The target is a YbaB/EbfC DNA-binding family protein from Rhodococcus.

Target sequence: MNSGHQMDLVVERATGMANHLEDALHNLTRARARVTHESGLVSVEVDENGGMSGLWITESIAHVDSRELAAMITATAARAAQMVADRRERILASLQAAFTD

Starting nanobody: QVQLQESGGGLVQAGGSLRLSCTTSGFTLSKYTMSWFRQAPGEEREFVGAIIWSVGYTDYADSVKGRFTISRDNAKNTFYLQMNSLKTEDTAVYYCAKAKGLSIVTLADYYQYWGQGTQVTVSS

Co-folded model of the target and the binder:
């Protein structure tokens, strides 16, 4: 007389997996990252695909060499894009773990 | 060993104020970026604000800008979140977090150490 109990366990497990998929999809499609350089002078925002969606530079850059500023922008943008990529990888790994358990 | 402990949460009426504290140990605060995050039921952790300690730069989520202020006290190894003009949508568990690097990062995934959280409930 375990078939009803067994079916309940299967349904419960399937519901949990569906919830994990739904959460992962939500997080993958809505992730944004904003990174502010440690100097506080430059901030870059990227969308969930790593594309730049914003750039802010403070007025306090008056004495910053233009090559140094360009390097800050480049490094901050690269870091923001990497963080979105790393987040995507972690979300996918979490899904894999949920399905292999 | 790195430890973070939040305090100062509670129940407050809309329009009211609270000050949260994050007491730290096991690291030198002056070399790090510290952040506040919050989590409402059914939501992921949301960036609230951060400070780059070495230069004193602060940044805030748009939803709290102008209402929330981060400050620090070197002597007490504590940093604070002053929350003014509280709204019901500010209801959440508030966490302080320590970044591994020096940049402000708005993704919770990049924070290595977290406090246990303190509940803030804003009633209408």
């Amino acid at each position: 007389m375990n078939s009803g109990h067994q079916m309940d366990l299967v349904v419960e497990r399937a519901t949990g997996m569906a919830n994990h998929l739904e959460d992962a999809l939500h997080n993958l499609t809505r992730a944004r990252a904003r990174v502010t350089h440690e100097s506080g002078l430059v901030s870059v925002e990227v969308d969930e695909n790593g594309g730049m969606s914003g750039l802010w530079i403070t007025e306090s850059i008056a004495h910053v060499d233009s090559r140094e500023l360009a390097a800050m922008i480049t490094a901050t943008a690269a870091r923001a894009a990497q963080m979105v990529a790393d987040r995507r990888e972690r979300i996918l790994a979490s899904l894999q773990a949920a399905f292999t358990d | 060993q790195v430890q973070l402990q939040e305090s100062g949460g509670g129940l407050v009426q809309a329009g009211g104020s609270l000050r949260l504290s994050c007491t730290t140990s096991g690291f030198t605060l002056s070399k790090y970026t510290m952040s506040w995050f919050r989590q409402a039921p059914g939501e992921e952790r949301e960036f609230v604000g951060a400070i780059i300690w070495s230069v004193g730069y602060t940044d805030y989520a748009d939803s709290v800008k102008g209402r929330f202020t981060i400050s620090r006290d070197n002597a007490k190894n504590t940093f604070y979140l002053q929350m003014n003009s509280l709204k019901t949508e500010d209801t959440a568990v508030y966490y302080c977090a320590k970044a591994k690097g020096l940049s402000i990062v708005t993704l919770a995934d990049y924070y290595q150490y977290w406090g246990q959280g303190t509940q803030v409930t804003v009633s209408s």

None of these binders has been made or tested, so every structure and every effect on binding is a prediction.

We begin with S103V in the binder's CDR3, numbering each chain sequentially. The serine only grazes the target's V35, T36, H37, E38 and R79. This candidate is disfavored by the calculation, which finds no reliable way to seat it on the target. Perhaps valine, which branches right next to the backbone, suits this part of the loop poorly. The starting design remains our baseline.

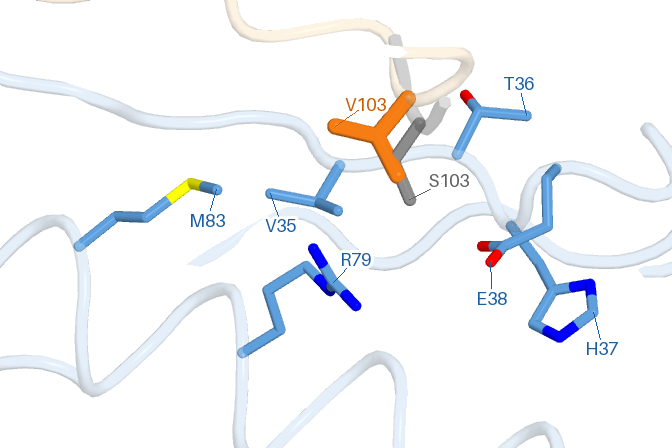
S103V is shown near target V35 to E38, R79 and M83, with the old side chain in gray, the new one in orange and target residues in blue. The close-ups each come from a single predicted structure, whose polar contacts are dashed; the text goes by what most predictions agree on, which may be fewer bonds.

Over in CDR2, Y57H replaces a tyrosine that rests against the target's T36 and G40. The predicted effect is about neutral. The smaller histidine keeps G40 but loses T36, which now forms a hydrogen bond with the binder's D59. The loss and the gain may cancel, and the baseline keeps its tyrosine.

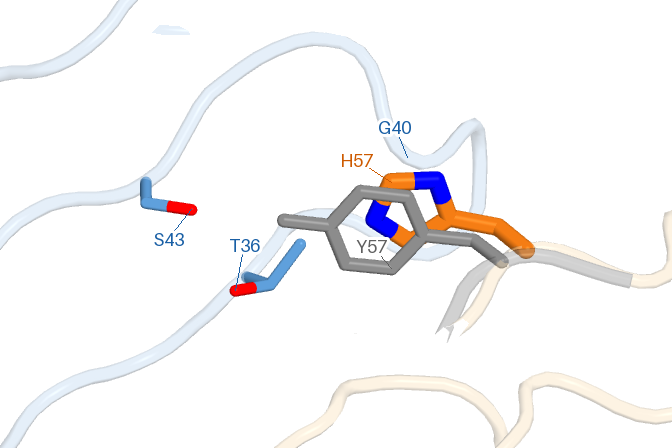
Y57H is shown with target T36, G40 and S43.

Now take two CDR3 edits together, S103G and D109E. S103 makes only glancing contacts, while D109 lies against the target's R90 and forms a salt bridge with it. The calculation favors this candidate, and both edits enter the baseline. E109 bridges to target R87 as well as R90, plausibly because glutamate reaches farther. G103 still hardly meets the target, but its flexibility may help its neighbor L102 make a new backbone hydrogen bond to target R79. We can't divide the credit between the edits.

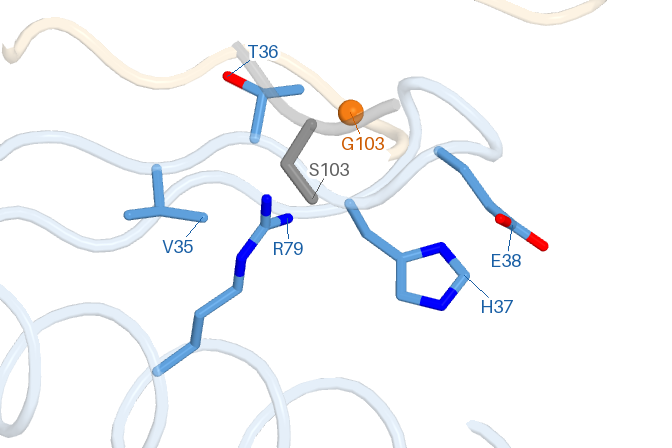
S103G is shown beside target V35 to E38 and R79.

L102R with G103K puts two positive charges in that loop. L102 leans on the target's E38 and has the backbone bond to R79, while G103 just brushes the surface. The predicted effect is negative, so the baseline stands. K103 forms a salt bridge with E38 and lies against target V35, H37 and R79. R102 touches E38 without a salt bridge and loses the backbone bond, and the binder's Y110 trades its hydrogen bond to target D86 for contact with R79. Those losses, or a lysine pressed against positive R79, may outweigh the new bridge.

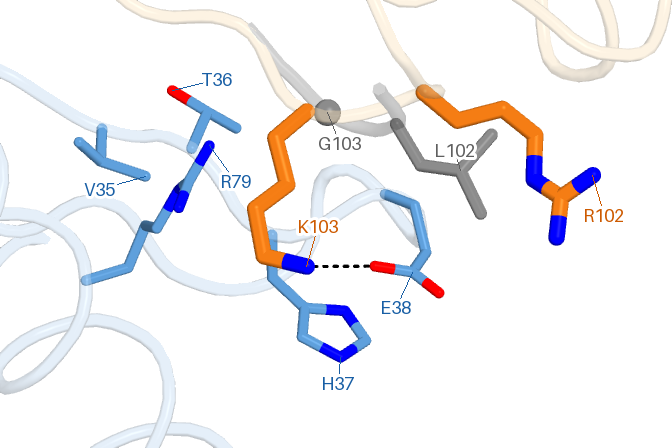
L102R and G103K are shown with target V35 to E38 and R79.

Moving along CDR3, we try I104Y with V105F. I104 sits against the target's T36, and their backbones share a hydrogen bond. V105 nestles against target V35 and M83. This pair is strongly disfavored and is dropped. No dependable bound structure emerges, so we can only suspect that two aromatic rings are too bulky where the backbones come so close.

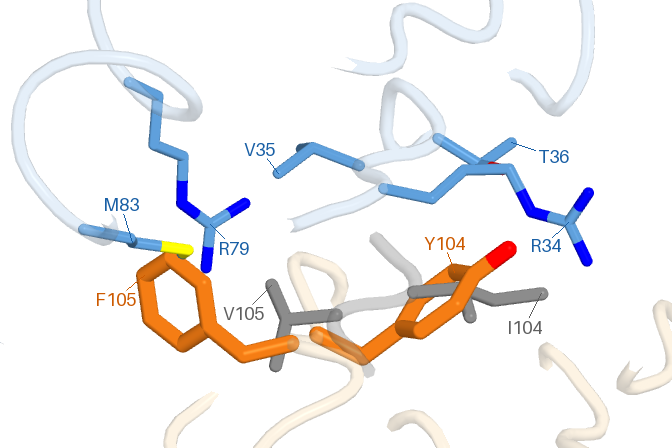
I104Y and V105F are overlaid on the baseline pose, near target R34 to T36, R79 and M83.

What about Y57I with Y110N? Y57 covers the target's T36 and G40, and Y110, in CDR3, contacts target M83 and hydrogen-bonds to D86. The predicted effect is large and negative, and both tyrosines stay. The candidate cannot be placed with confidence. Losing broad aromatic surfaces is a reasonable explanation, though either edit could be responsible.

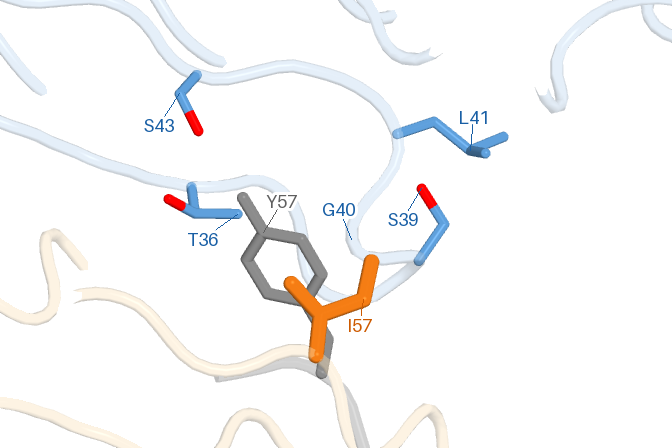
Y57I is overlaid on the baseline pose, near target T36, S39, G40, L41 and S43.

L107S changes a single CDR3 residue, a leucine lying against the target's A33 and M83. The calculation heavily disfavors it, and we keep the leucine. There is no trustworthy complex to inspect, but a small, polar serine probably cannot cover that nonpolar patch as leucine does.

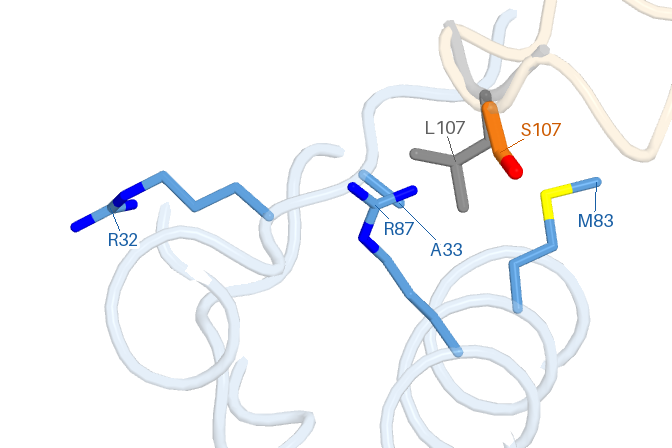
L107S is overlaid on the baseline pose, with target R32, A33, M83 and R87.

V105I with L107I alters the shapes of two hydrophobic side chains. Both original residues touch target M83, with V105 also reaching V35 and L107 reaching A33. Here the predicted effect is negative, and neither edit is kept. I107 retains the leucine's partners, whereas I105 holds on to M83 but exchanges V35 for target R79. That suggests shape matters here along with hydrophobicity, although the pair doesn't isolate position 105.

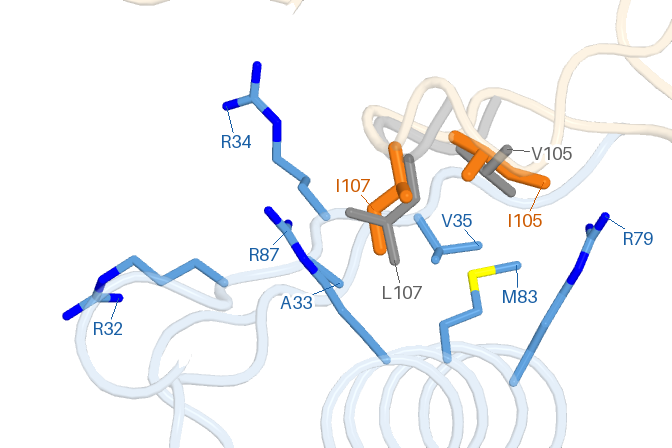
V105I and L107I are shown with target R32 to V35, R79, M83 and R87.

Next comes I104H, alone, at the residue that contacts target T36 through both side chain and backbone. It is strongly disfavored, leaving the baseline unchanged. The model settles on no convincing arrangement. Histidine could in principle make the same backbone hydrogen bond, so the side chain seems to matter. Isoleucine's preference for extended backbones may help hold the loop along the target's strand.

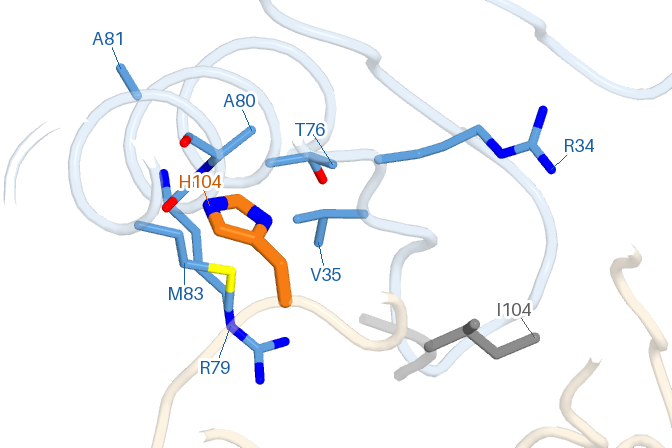
I104H is overlaid on the baseline pose, with target residues including R34, V35, R79 and M83.

Back in CDR2, I52V trims one carbon from a side chain that rests on the target's E38. The calculation disfavors the edit, so isoleucine stays. V52 scarcely reaches E38, and the binder's V105 loses its contact with target V35, although E109 gains contact with target R87. The extra carbon may help seat the binder against this target loop.

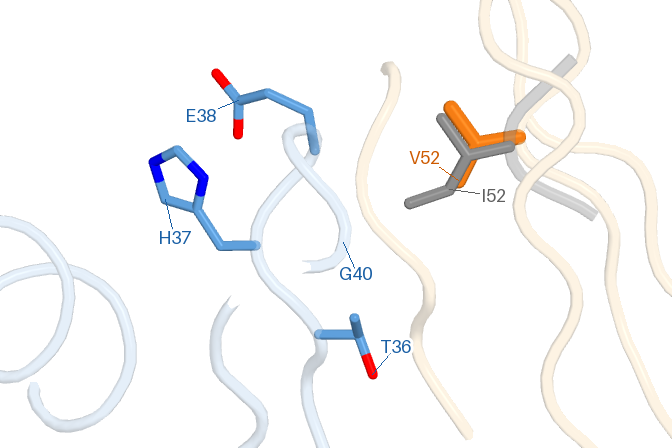
I52V is shown with target T36, H37, E38 and G40.

Consider I52H with V105Y, which changes that same contact with target E38 along with the valine against target V35 and M83. The predicted effect is sharply negative, and we carry neither forward. Without a credible pose, we have no contacts to explain it. Rings may simply fit badly in spaces occupied by compact, branched side chains.

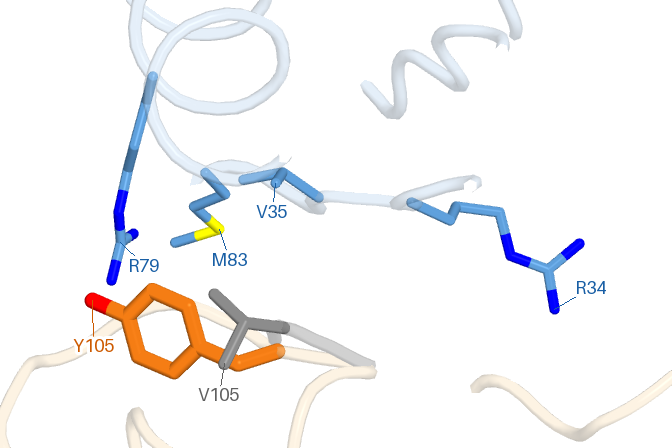
V105Y is overlaid on the baseline pose, near target R34, V35, R79 and M83.

With I104W, tryptophan replaces the isoleucine that pairs with target T36. This candidate is disfavored by a wide margin and set aside. Its placement is uncertain, as it was with histidine and with the pair containing tyrosine. Since tryptophan offers plenty of nonpolar surface, the likelier need at position 104 is isoleucine's shape.

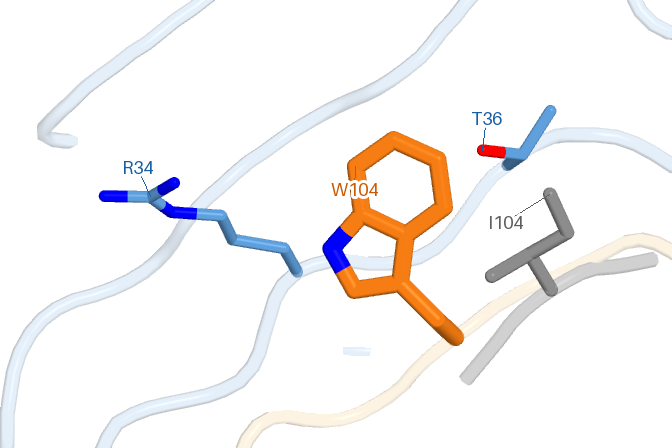
I104W is shown with target R34 and T36.

Now we pair I52N in CDR2 with Y110L in CDR3. I52 leans on the target's E38, while Y110 meets target M83 and hydrogen-bonds to D86. The predicted effect is strongly negative, so neither edit joins the baseline. The bound arrangement is too uncertain to read. Leucine has no hydroxyl to offer D86, and asparagine is a polar substitute for a nonpolar contact, so either could contribute.

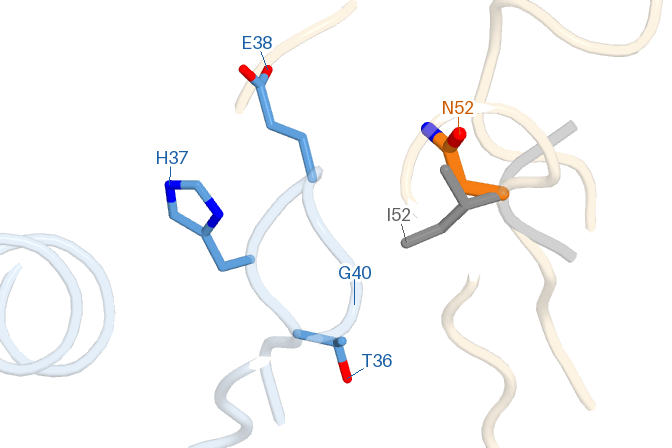
I52N is overlaid on the baseline pose, near target T36, H37, E38 and G40.

Another candidate combines Y57N, at the tyrosine over target T36 and G40, with V105F, at the valine against target V35 and M83. The calculation strongly disfavors it, and the baseline holds. No reliable complex is found. Every candidate with a ring at 105 has now fared badly, which hints at crowding, but each also carried a second edit.

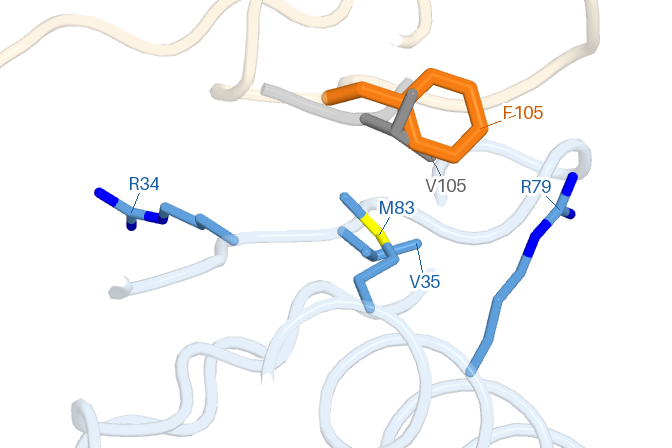
V105F is shown with target R34, V35, R79 and M83.

G101P with E109D takes us to two more CDR3 positions. G101 only skims the target's R79, and E109 forms salt bridges with target R87 and R90. This candidate is disfavored by the calculation, and we keep neither edit. The binder adopts a different pose, with P101 just brushing target R34, V35 and T36, and D109 making no lasting contact. Aspartate did reach R90 in the starting design, so the rigid proline may be reshaping the loop, though the pair can't establish that.

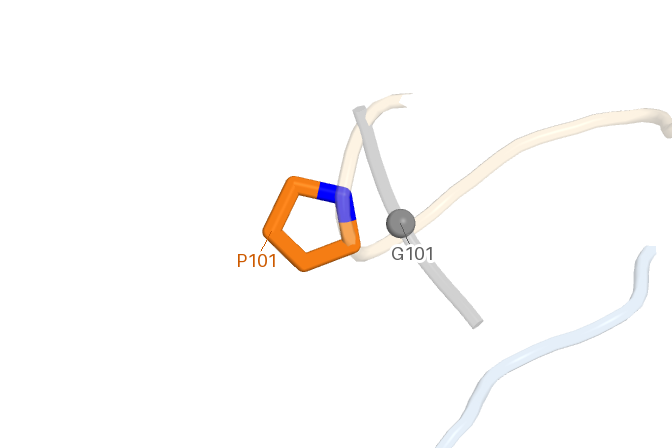
G101P is shown with the baseline binder overlaid on the candidate's pose, and no target residue is near enough to be drawn.

We return to Y57H, this time with G103E. Y57 rests on the target's T36 and G40, while G103 makes only faint contact with target T36, H37, E38 and R79. The predicted effect is positive, and both edits enter the baseline. H57 keeps only G40. E103 lies against target V35 and R79 and forms a salt bridge with R79. Elsewhere, the binder's D59 loses its salt bridge to target R34, and L102 loses its backbone bond to R79. Since Y57H alone was about neutral on an earlier baseline, the glutamate is the likelier source of the gain, offering R79 an opposite charge where lysine offered a like one.

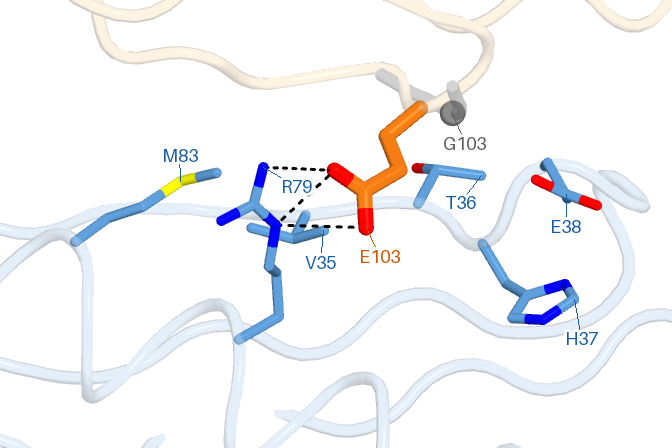
G103E is shown with target V35 to E38, R79 and M83.

Now take L102R on its own, replacing the CDR3 leucine that leans on the target's E38. The calculation favors it, and it joins the baseline. R102 keeps that contact and adds a salt bridge to E38, while D62 in the binder's framework gains one to target R34. Recall that the same arginine made no such bridge beside K103, which paired with E38 itself. With glutamate at 103, the two neighbors each have an oppositely charged partner, which may explain the different outcome.

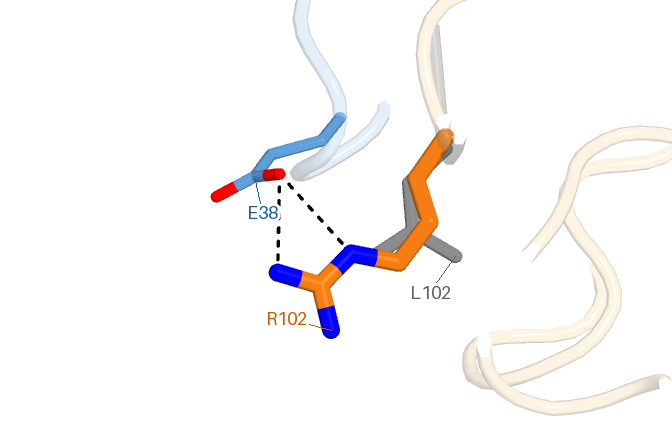
L102R is shown with target E38.

That candidate is the best overall. It carries Y57H, L102R, S103E and D109E relative to the start and is strongly favored over it by the calculation, though confidence in its predicted interface is only moderate.

Final nanobody: QVQLQESGGGLVQAGGSLRLSCTTSGFTLSKYTMSWFRQAPGEEREFVGAIIWSVGHTDYADSVKGRFTISRDNAKNTFYLQMNSLKTEDTAVYYCAKAKGREIVTLAEYYQYWGQGTQVTVSS

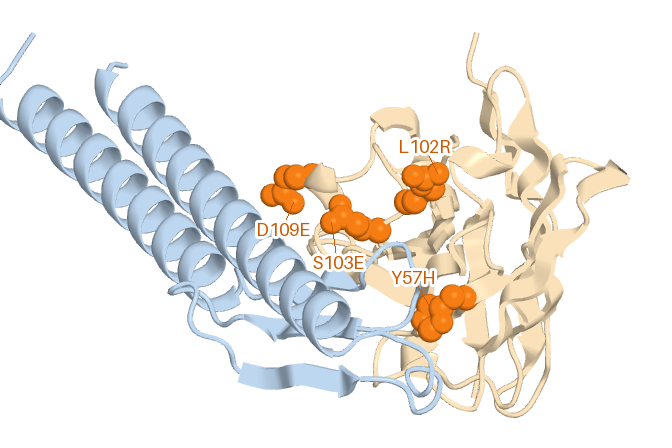
The whole final complex is shown with the target in pale blue, the binder in pale orange and the side chains that differ from the start as orange spheres.

So what does this target want from a binder? The predictions favor a CDR3 that runs along the target's strand, with binder I104 and T106 making backbone hydrogen bonds to target T36 and R34. They favor aliphatic side chains of particular shapes: isoleucine at 104, valine at 105 against target V35 and M83, and leucine at 107 against target A33 and M83. In CDR2, they favor isoleucine at 52 against target E38 and accept tyrosine or histidine at 57 over target G40. Tyrosine at 110, on target M83, also seems worth keeping, though it was only changed alongside other edits.

Around that core, the predictions favor long side chains with complementary charges: arginine at 102 for target E38, glutamate at 103 for target R79, and glutamate at 109 for target R87 and R90. They argue against rings at 104, serine at 107, and valine at 52 or 103. On the weaker evidence of paired edits, they also argue against rings at 105, lysine at 103 and proline at 101.